# Side-chain variants of a nanobody against a thioesterase superfamily protein

The target, a thioesterase superfamily protein, has the sequence: MTEFDALIGLRHSEQLVVEHKDTAAVYGSGALEVFATPAMIALMEKTCLMGVCDKIGEGNTTVGIAVNIKHLKASPVGSTIRCEAELVEVDRRRLVFEVKCFEDTTLVGEGIHERFVVESEKFMSKFK

The starting nanobody (VHH) has the sequence: QVQLQESGGGLVQPGSSLRLSCAASGFDFSEYRMAWVRQAPGKGPEWVSSINHSGSRIWYATSVKGRFSISRDNPSKTLYLQMNSLRPEDSAVYYCARTKGIRSADYVDYRGQGTQVTVSS

Predicted structure:
């Protein structure tokens, strides 16, 4: 068990209003002007990141290591998408989140996202 | 107030099937992850299975995978555990639980009174 086990059950939410920049047509992930799956993944990652960032110790952050999600319903430009994340499992420095995206009360995406806690300076030092 | 009421336990022979039910009230059932946890005499709680809010993601302990099936019916606020090919080592009190985790009994915030399952040769 690590200090991060105490965070199990932590919830956080983020939202966005779908703009043209967030569509599959602009992302290049599809031809249509609907909310892109990679944009939904980015919102899911942001929600997990922001939910724990001030709870994992000074100088630490998380990096994404796995995404397993389904995009269940298309959303047009102008839709408000709300992502809810919950920390559901900890294995040392590996954090497992359940993520759900809603348009109003309708589930439009869901899945599991994994992040790893790293010390920012140490992590970045390997690229210098 | 959160209430969870288990039913469907009993005394059966090895190889038999049982279906446990759990009636939930006092919370928005469709918004929560649920689990089955069991406890045999003289042992600590053992996580059996978990199911996410919609039923789209399910987890099983290795000891029951392939034999047990968890499900939920959100309109009726009911959780189920179908137990097939029962073995004597499955004998335990089975608890319906609301949980913050996915593969541990340690993060249960509410559970019911339990239902006894006894598998005797």
């Amino acid at each position: 068990m690590t200090e991060f086990d105490a965070l199990i059950g932590l919830r956080h939410s983020e939202q966005l209003v779908v703009e043209h920049k967030d569509t599959a047509a602009v992302y290049g992930s599809g031809a249509l002007e609907v909310f892109a799956t990679p944009a939904m993944i980015a919102l899911m990652e942001k929600t997990c990141l922001m939910g724990v960032c001030d709870k994992i110790g000074e100088g630490n952050t998380t990096v994404g290591i796995a995404v397993n999600i389904k995009h269940l319903k298309a959303s047009p430009v102008g839709s408000t998408i709300r992502c809810e994340a919950e920390l559901v499992e900890v294995d040392r420095r590996r954090l497992v989140f359940e993520v759900k995206c809603f348009e109003d009360t309708t589930l439009v995406g869901e899945g599991i996202h994994e992040r790893f806690v790293v010390e920012s300076e140490k992590f970045m030092s390997k690229f210098k | 107030q959160v209430q969870l009421q288990e039913s469907g336990g009993g005394l059966v022979q090895p190889g038999s099937s049982l279906r446990l039910s759990c009636a939930a009230s006092g919370f928005d059932f469709s918004e929560y992850r649920m689990a089955w946890v069991r406890q045999a005499p003289g042992k600590g709680p053992e996580w059996v299975s978990s199911i996410n809010h919609s039923g789209s993601r399910i987890w099983y302990a290795t000891s029951v995978k392939g034999r047990f099936s968890i499900s939920r019916d959100n309109p009726s606020k009911t959780l189920y555990l179908q137990m097939n090919s029962l073995r004597p080592e499955d004998s335990a009190v089975y608890y319906c639980a609301r949980t913050k985790g996915i593969r541990s009994a340690d993060y249960v915030d509410y559970r019911g009174q339990g239902t006894q399952v006894t598998v005797s040769s």

The site consists mainly of target β-strands, where Glu86, Glu89, Glu98 and Glu110 lie among Val88, Lys100 and Ile112, together with an N-terminal patch around Ile8. The nanobody engages it through all three complementarity-determining regions (CDRs). Numbering is sequential along each chain rather than by antibody convention, and both chains have a Lys100. All structures and binding effects here are computed estimates that await experimental confirmation.

Each mutant is compared with the reference, the best design up to that point, which is initially the starting nanobody.

## 1. R57L

For R57L, the model expects binding to rise. In CDR2, Arg57 hydrogen-bonds to target Asn68, forms a salt bridge with Glu110 and rests against Gly111. Leucine gives up the polar contacts and lies against Glu98, Gly111 and Ile112, suggesting that compact nonpolar packing suits this patch better. R57L enters the reference.

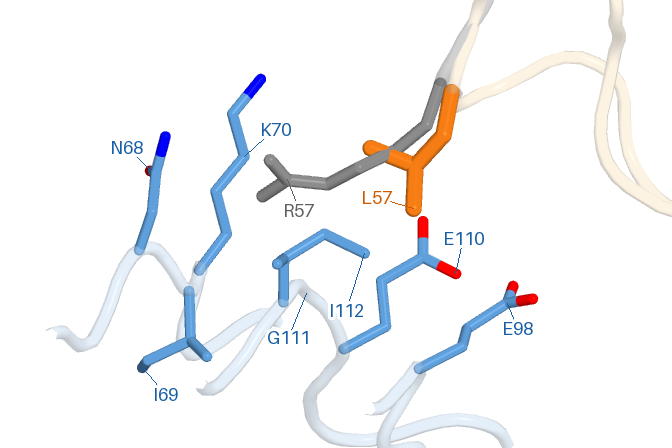
R57L near target Asn68, Glu98, Glu110, Gly111 and Ile112, with the old side chain gray, the new one orange and target residues blue. The close-ups each come from a single predicted structure, whose polar contacts are dashed; some don't hold up in repeat predictions, and the text doesn't count them.

## 2. R103P

With R103P, the predicted association deteriorates sharply. Arg103 of CDR3 forms a salt bridge with target Glu89, despite the like charge of target Arg94 nearby. Proline removes the charge and restricts the backbone. Either could matter, but the mutant cannot be placed reliably on the target.

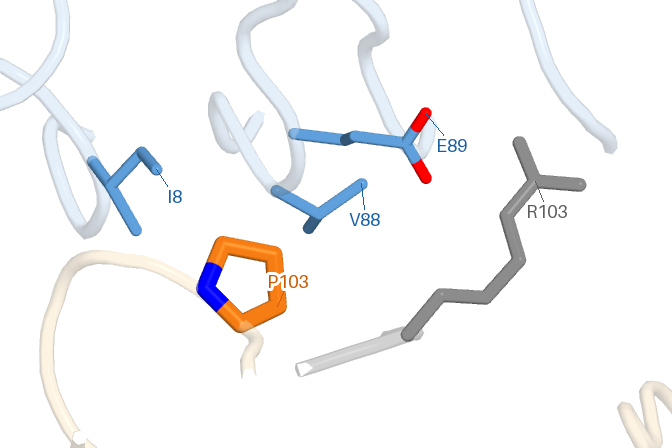
R103P laid onto the reference pose, beside target Ile8, Val88 and Glu89.

## 3. H53D

The binder bearing H53D far outperforms the reference in predicted binding. His53 of CDR2 simply leans on target Lys100, whereas aspartate forms a salt bridge with it. This pairing apparently outweighs both the proximity of the target's negative Glu98 and the loss of a hydrogen bond from binder Tyr107 to target Asp5. The swap is carried forward with R57L.

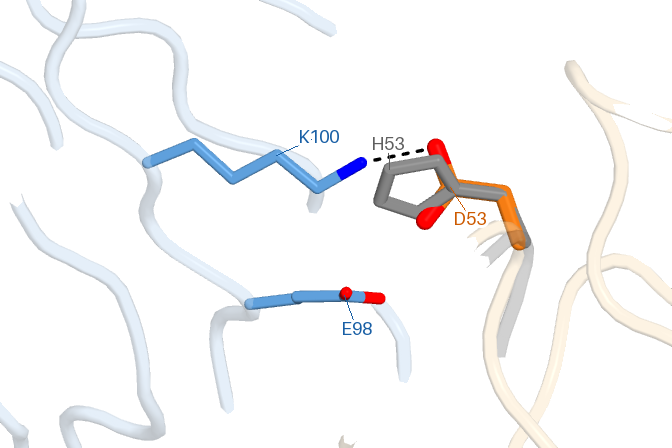
H53D with target Glu98 and Lys100.

## 4. L57F

With L57F, affinity is expected to decrease greatly. The ring keeps this CDR2 position against target Gly111, but touches Lys70 and Glu110 in place of Glu98 and Ile112. Phenylalanine may be too bulky or rigid to sit where leucine does, so hydrophobicity alone seems insufficient. Leu57 stays.

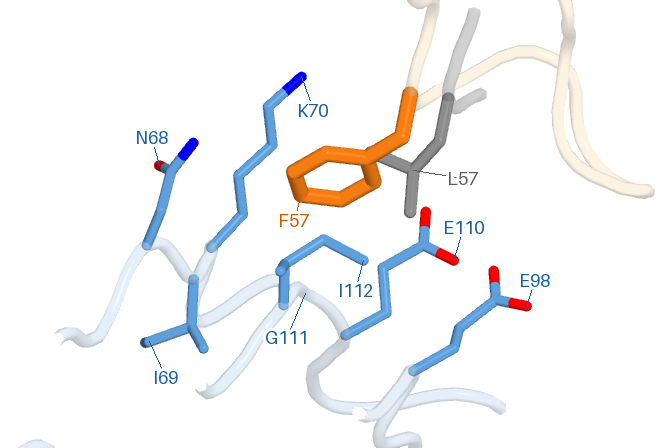
L57F among target Lys70, Glu98, Glu110, Gly111 and Ile112.

## 5. G101A

The computed effect of G101A on binding, judged against the reference, is an improvement. Glycine and alanine at this CDR3 position both only graze target Val88, so the contacts do not explain the gain. Alanine allows less backbone freedom and might steady the loop beside binder Ile102, whose backbone hydrogen-bonds to that of Val88. G101A joins the reference.

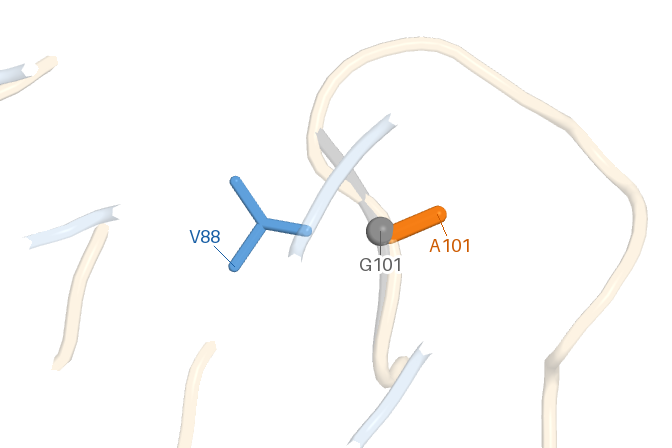
G101A beside target Val88.

## 6. R33Y

In modelled binding, the R33Y mutant is severely impaired. Arg33 of CDR1 forms salt bridges with target Glu86 and Glu98 while lying against Val88. A neutral tyrosine cannot supply that charge pairing, which may be why no dependable bound arrangement emerges. Arg33 is retained.

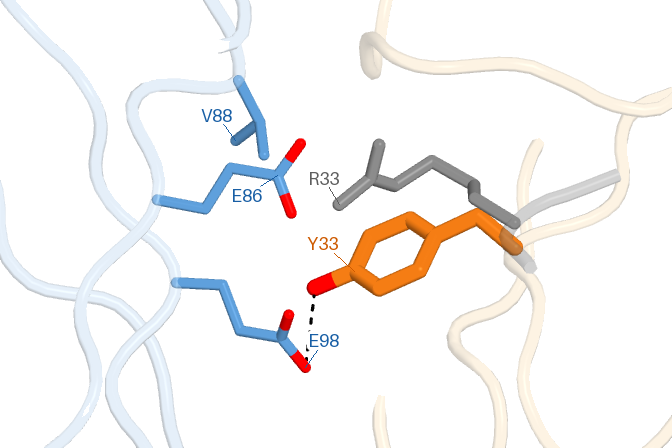
R33Y with target Glu86, Val88 and Glu98.

## 7. Y107V

For Y107V, the model expects binding to fall. Tyr107 of CDR3 rests on target Ile8, and valine keeps that contact. Its short, branched side chain perhaps covers the isoleucine less effectively than a broad ring does. The swap is set aside.

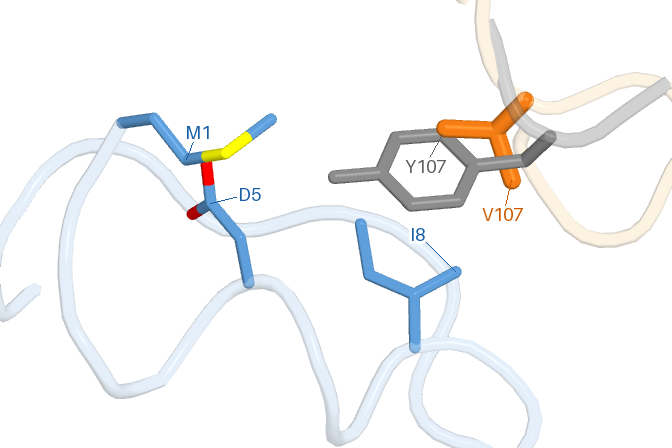
Y107V near target Met1, Asp5 and Ile8.

## 8. Y107L

With Y107L, the modelled association deteriorates greatly. Leucine still meets target Ile8, but binder Lys100 loses its contact with target Gly9. The swap may therefore disturb how other parts of CDR3 sit, and the reference keeps tyrosine.

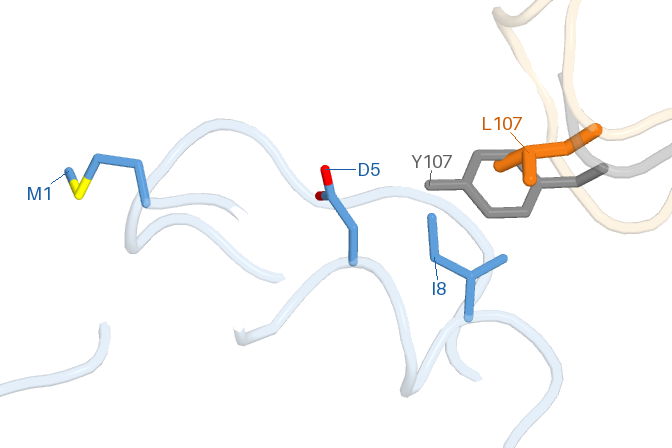
Y107L near target Met1, Asp5 and Ile8.

## 9. Y107G

The binder bearing Y107G is predicted to underperform the reference. Without a side chain, position 107 leaves target Ile8 and finds no lasting partner. Lost packing is a plausible cost, although it cannot explain why glycine fares less badly than leucine. The swap is not kept.

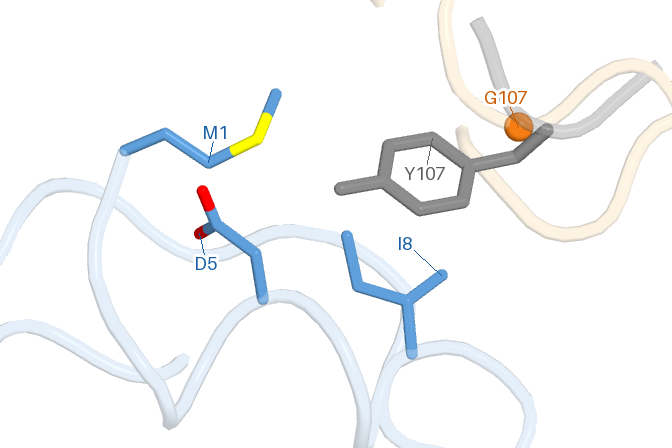
Y107G with target Met1, Asp5 and Ile8.

## 10. Y107E

After Y107E, computed affinity for the target decreases. Glutamate also reaches target Ile8, but offers this nonpolar residue a flexible, charged neighbour. Taken with valine and leucine, it suggests that merely touching Ile8 does not reproduce the fit of tyrosine, which remains in place.

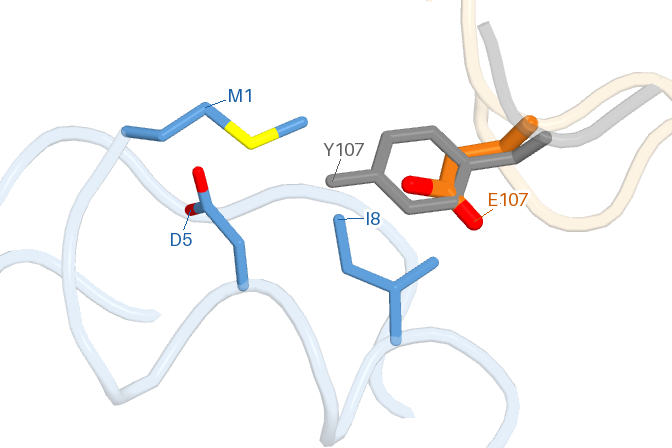
Y107E with target Met1, Asp5 and Ile8.

## 11. R33S

The predicted effect of R33S on binding is a large reduction. Serine has neither the charge nor the reach with which arginine engages target Glu86, Glu98 and Val88, and the mutant's position on the target is uncertain. Since small and large neutral residues both fare poorly, lost charge is a likely common cause. The reference stands.

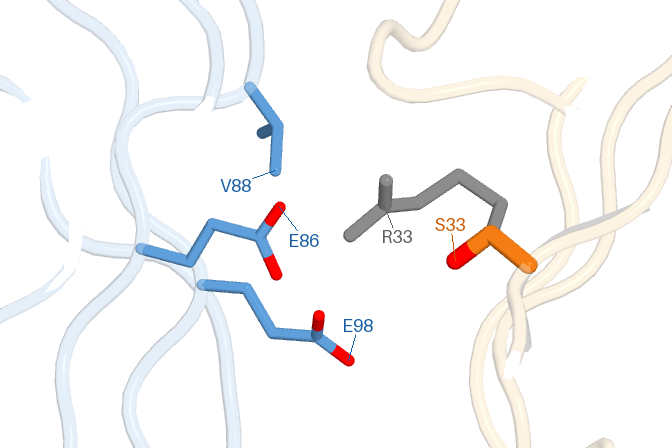
R33S beside target Glu86, Val88 and Glu98.

## 12. R33K

In computed binding, the R33K mutant is impaired. Lysine preserves the salt bridges to target Glu86 and Glu98 but loses the packing against Val88. The penalty is milder than for the neutral swaps, implying that charge does much of the work and arginine's flat guanidinium group adds a better fit. Arginine stays.

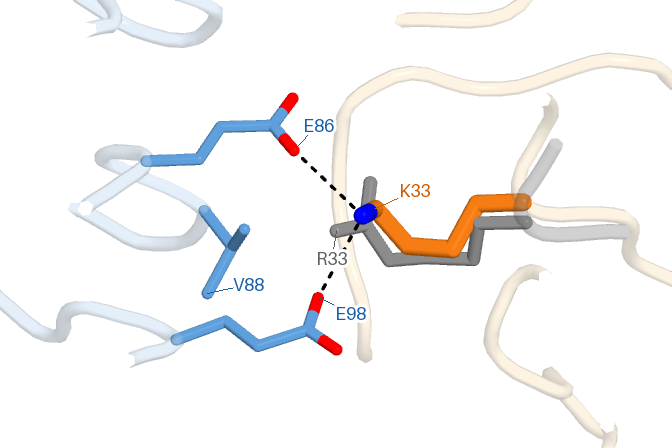
R33K beside target Glu86, Val88 and Glu98.

## 13. K100R

For K100R in the binder's CDR3, the model expects binding to hold. Arginine keeps lysine's contact with target Gly9 and adds a hydrogen bond to the backbone of Ile8. That bond brings no evident benefit, possibly because it only replaces one with water. The reference retains lysine.

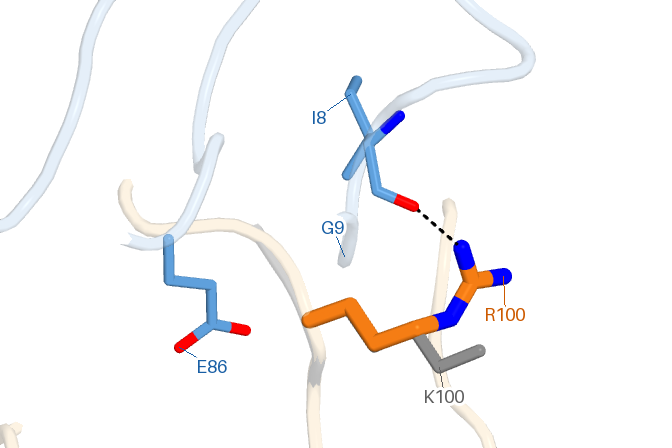
Binder swap K100R near target Ile8, Gly9 and Glu86.

## 14. L57M

With L57M, the predicted association seems to hold. Methionine lies against target Glu98, Gly111 and Ile112, just as leucine does. A pliable nonpolar chain of similar size apparently serves equally well, and Leu57 is carried on.

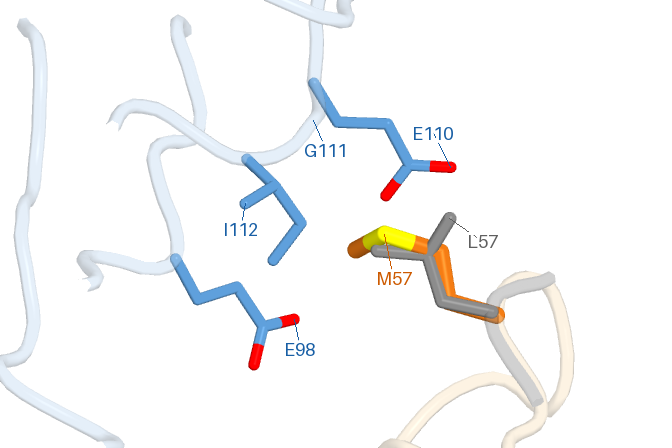
L57M among target Glu98, Glu110, Gly111 and Ile112.

## 15. N52R

The binder bearing N52R falls far short of the reference in predicted binding. Asn52 of CDR2 hydrogen-bonds to target Glu98. Arginine forms salt bridges with Glu98 and Glu110, but also approaches the positive target Lys100. Meanwhile binder Leu57 loses contact with target Glu98, and binder Trp59 with target Ile112. Repulsion and displaced packing probably cost more than the new bridges return, and the swap is dropped.

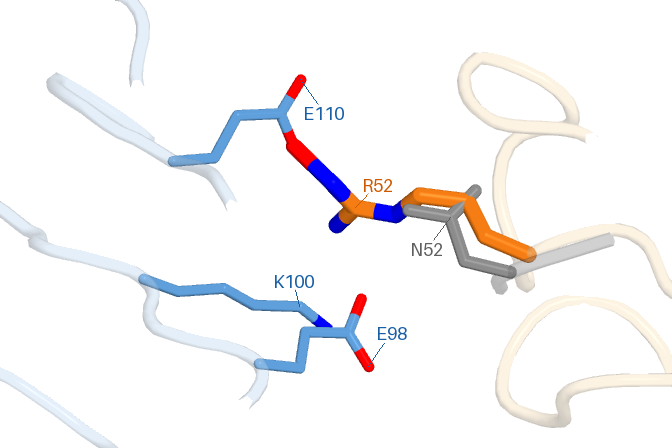
N52R with target Glu98, Lys100 and Glu110.

## 16. R103L

With R103L, affinity is expected to decrease steeply. Leucine touches target Glu89 but cannot form arginine's salt bridge, and binder Leu57 again parts from target Glu98. Because leucine lacks proline's backbone constraint, their shared penalty points toward the lost charge pair. Arg103 is kept.

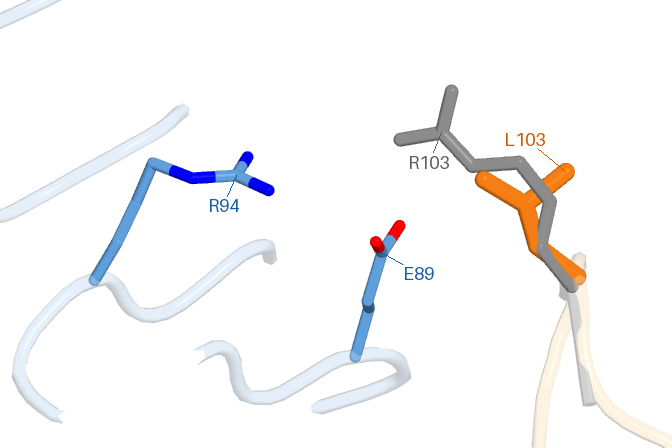
R103L beside target Glu89 and Arg94.

## The resulting design and the preferences of the site

The best design combines R57L, H53D and G101A. It ranks far above the start in predicted binding, and its interface is modelled with confidence.

Its sequence is: QVQLQESGGGLVQPGSSLRLSCAASGFDFSEYRMAWVRQAPGKGPEWVSSINDSGSLIWYATSVKGRFSISRDNPSKTLYLQMNSLRPEDSAVYYCARTKAIRSADYVDYRGQGTQVTVSS

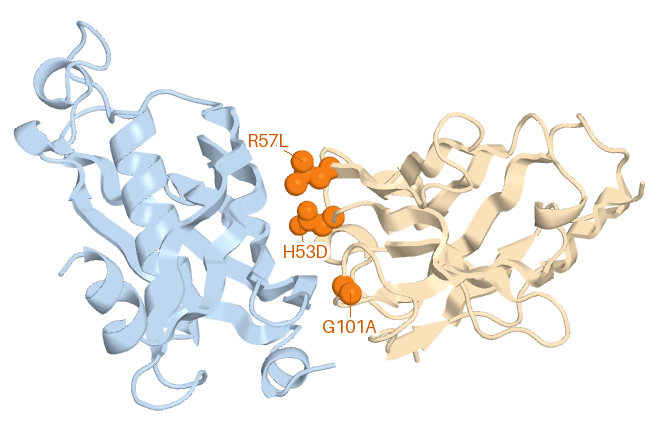
The whole final complex, with the target pale blue, the binder pale orange and the side chains that differ from the start as orange spheres.

The predictions favor charges matched to their immediate partners: arginine at binder position 33 for target Glu86 and Glu98, arginine at 103 for Glu89, and aspartate at 53 for target Lys100. At 52, a compact asparagine bonded to Glu98 is preferred to arginine. Binder Ser56, Trp59 and Ile102 also support the interface, against target Glu110, Ile112 and Val88 respectively, though no mutant tests them.

Around these contacts, the predictions favor leucine or methionine at binder position 57, tyrosine at 107 against target Ile8, and alanine over glycine at 101, with either lysine or arginine at 100. They argue against neutral residues at 33 or 103, phenylalanine or arginine at 57, and smaller nonaromatic residues at 107. Even on this glutamate-rich surface, they discourage adding a long, positive side chain where it meets a like charge and unsettles neighbouring packing.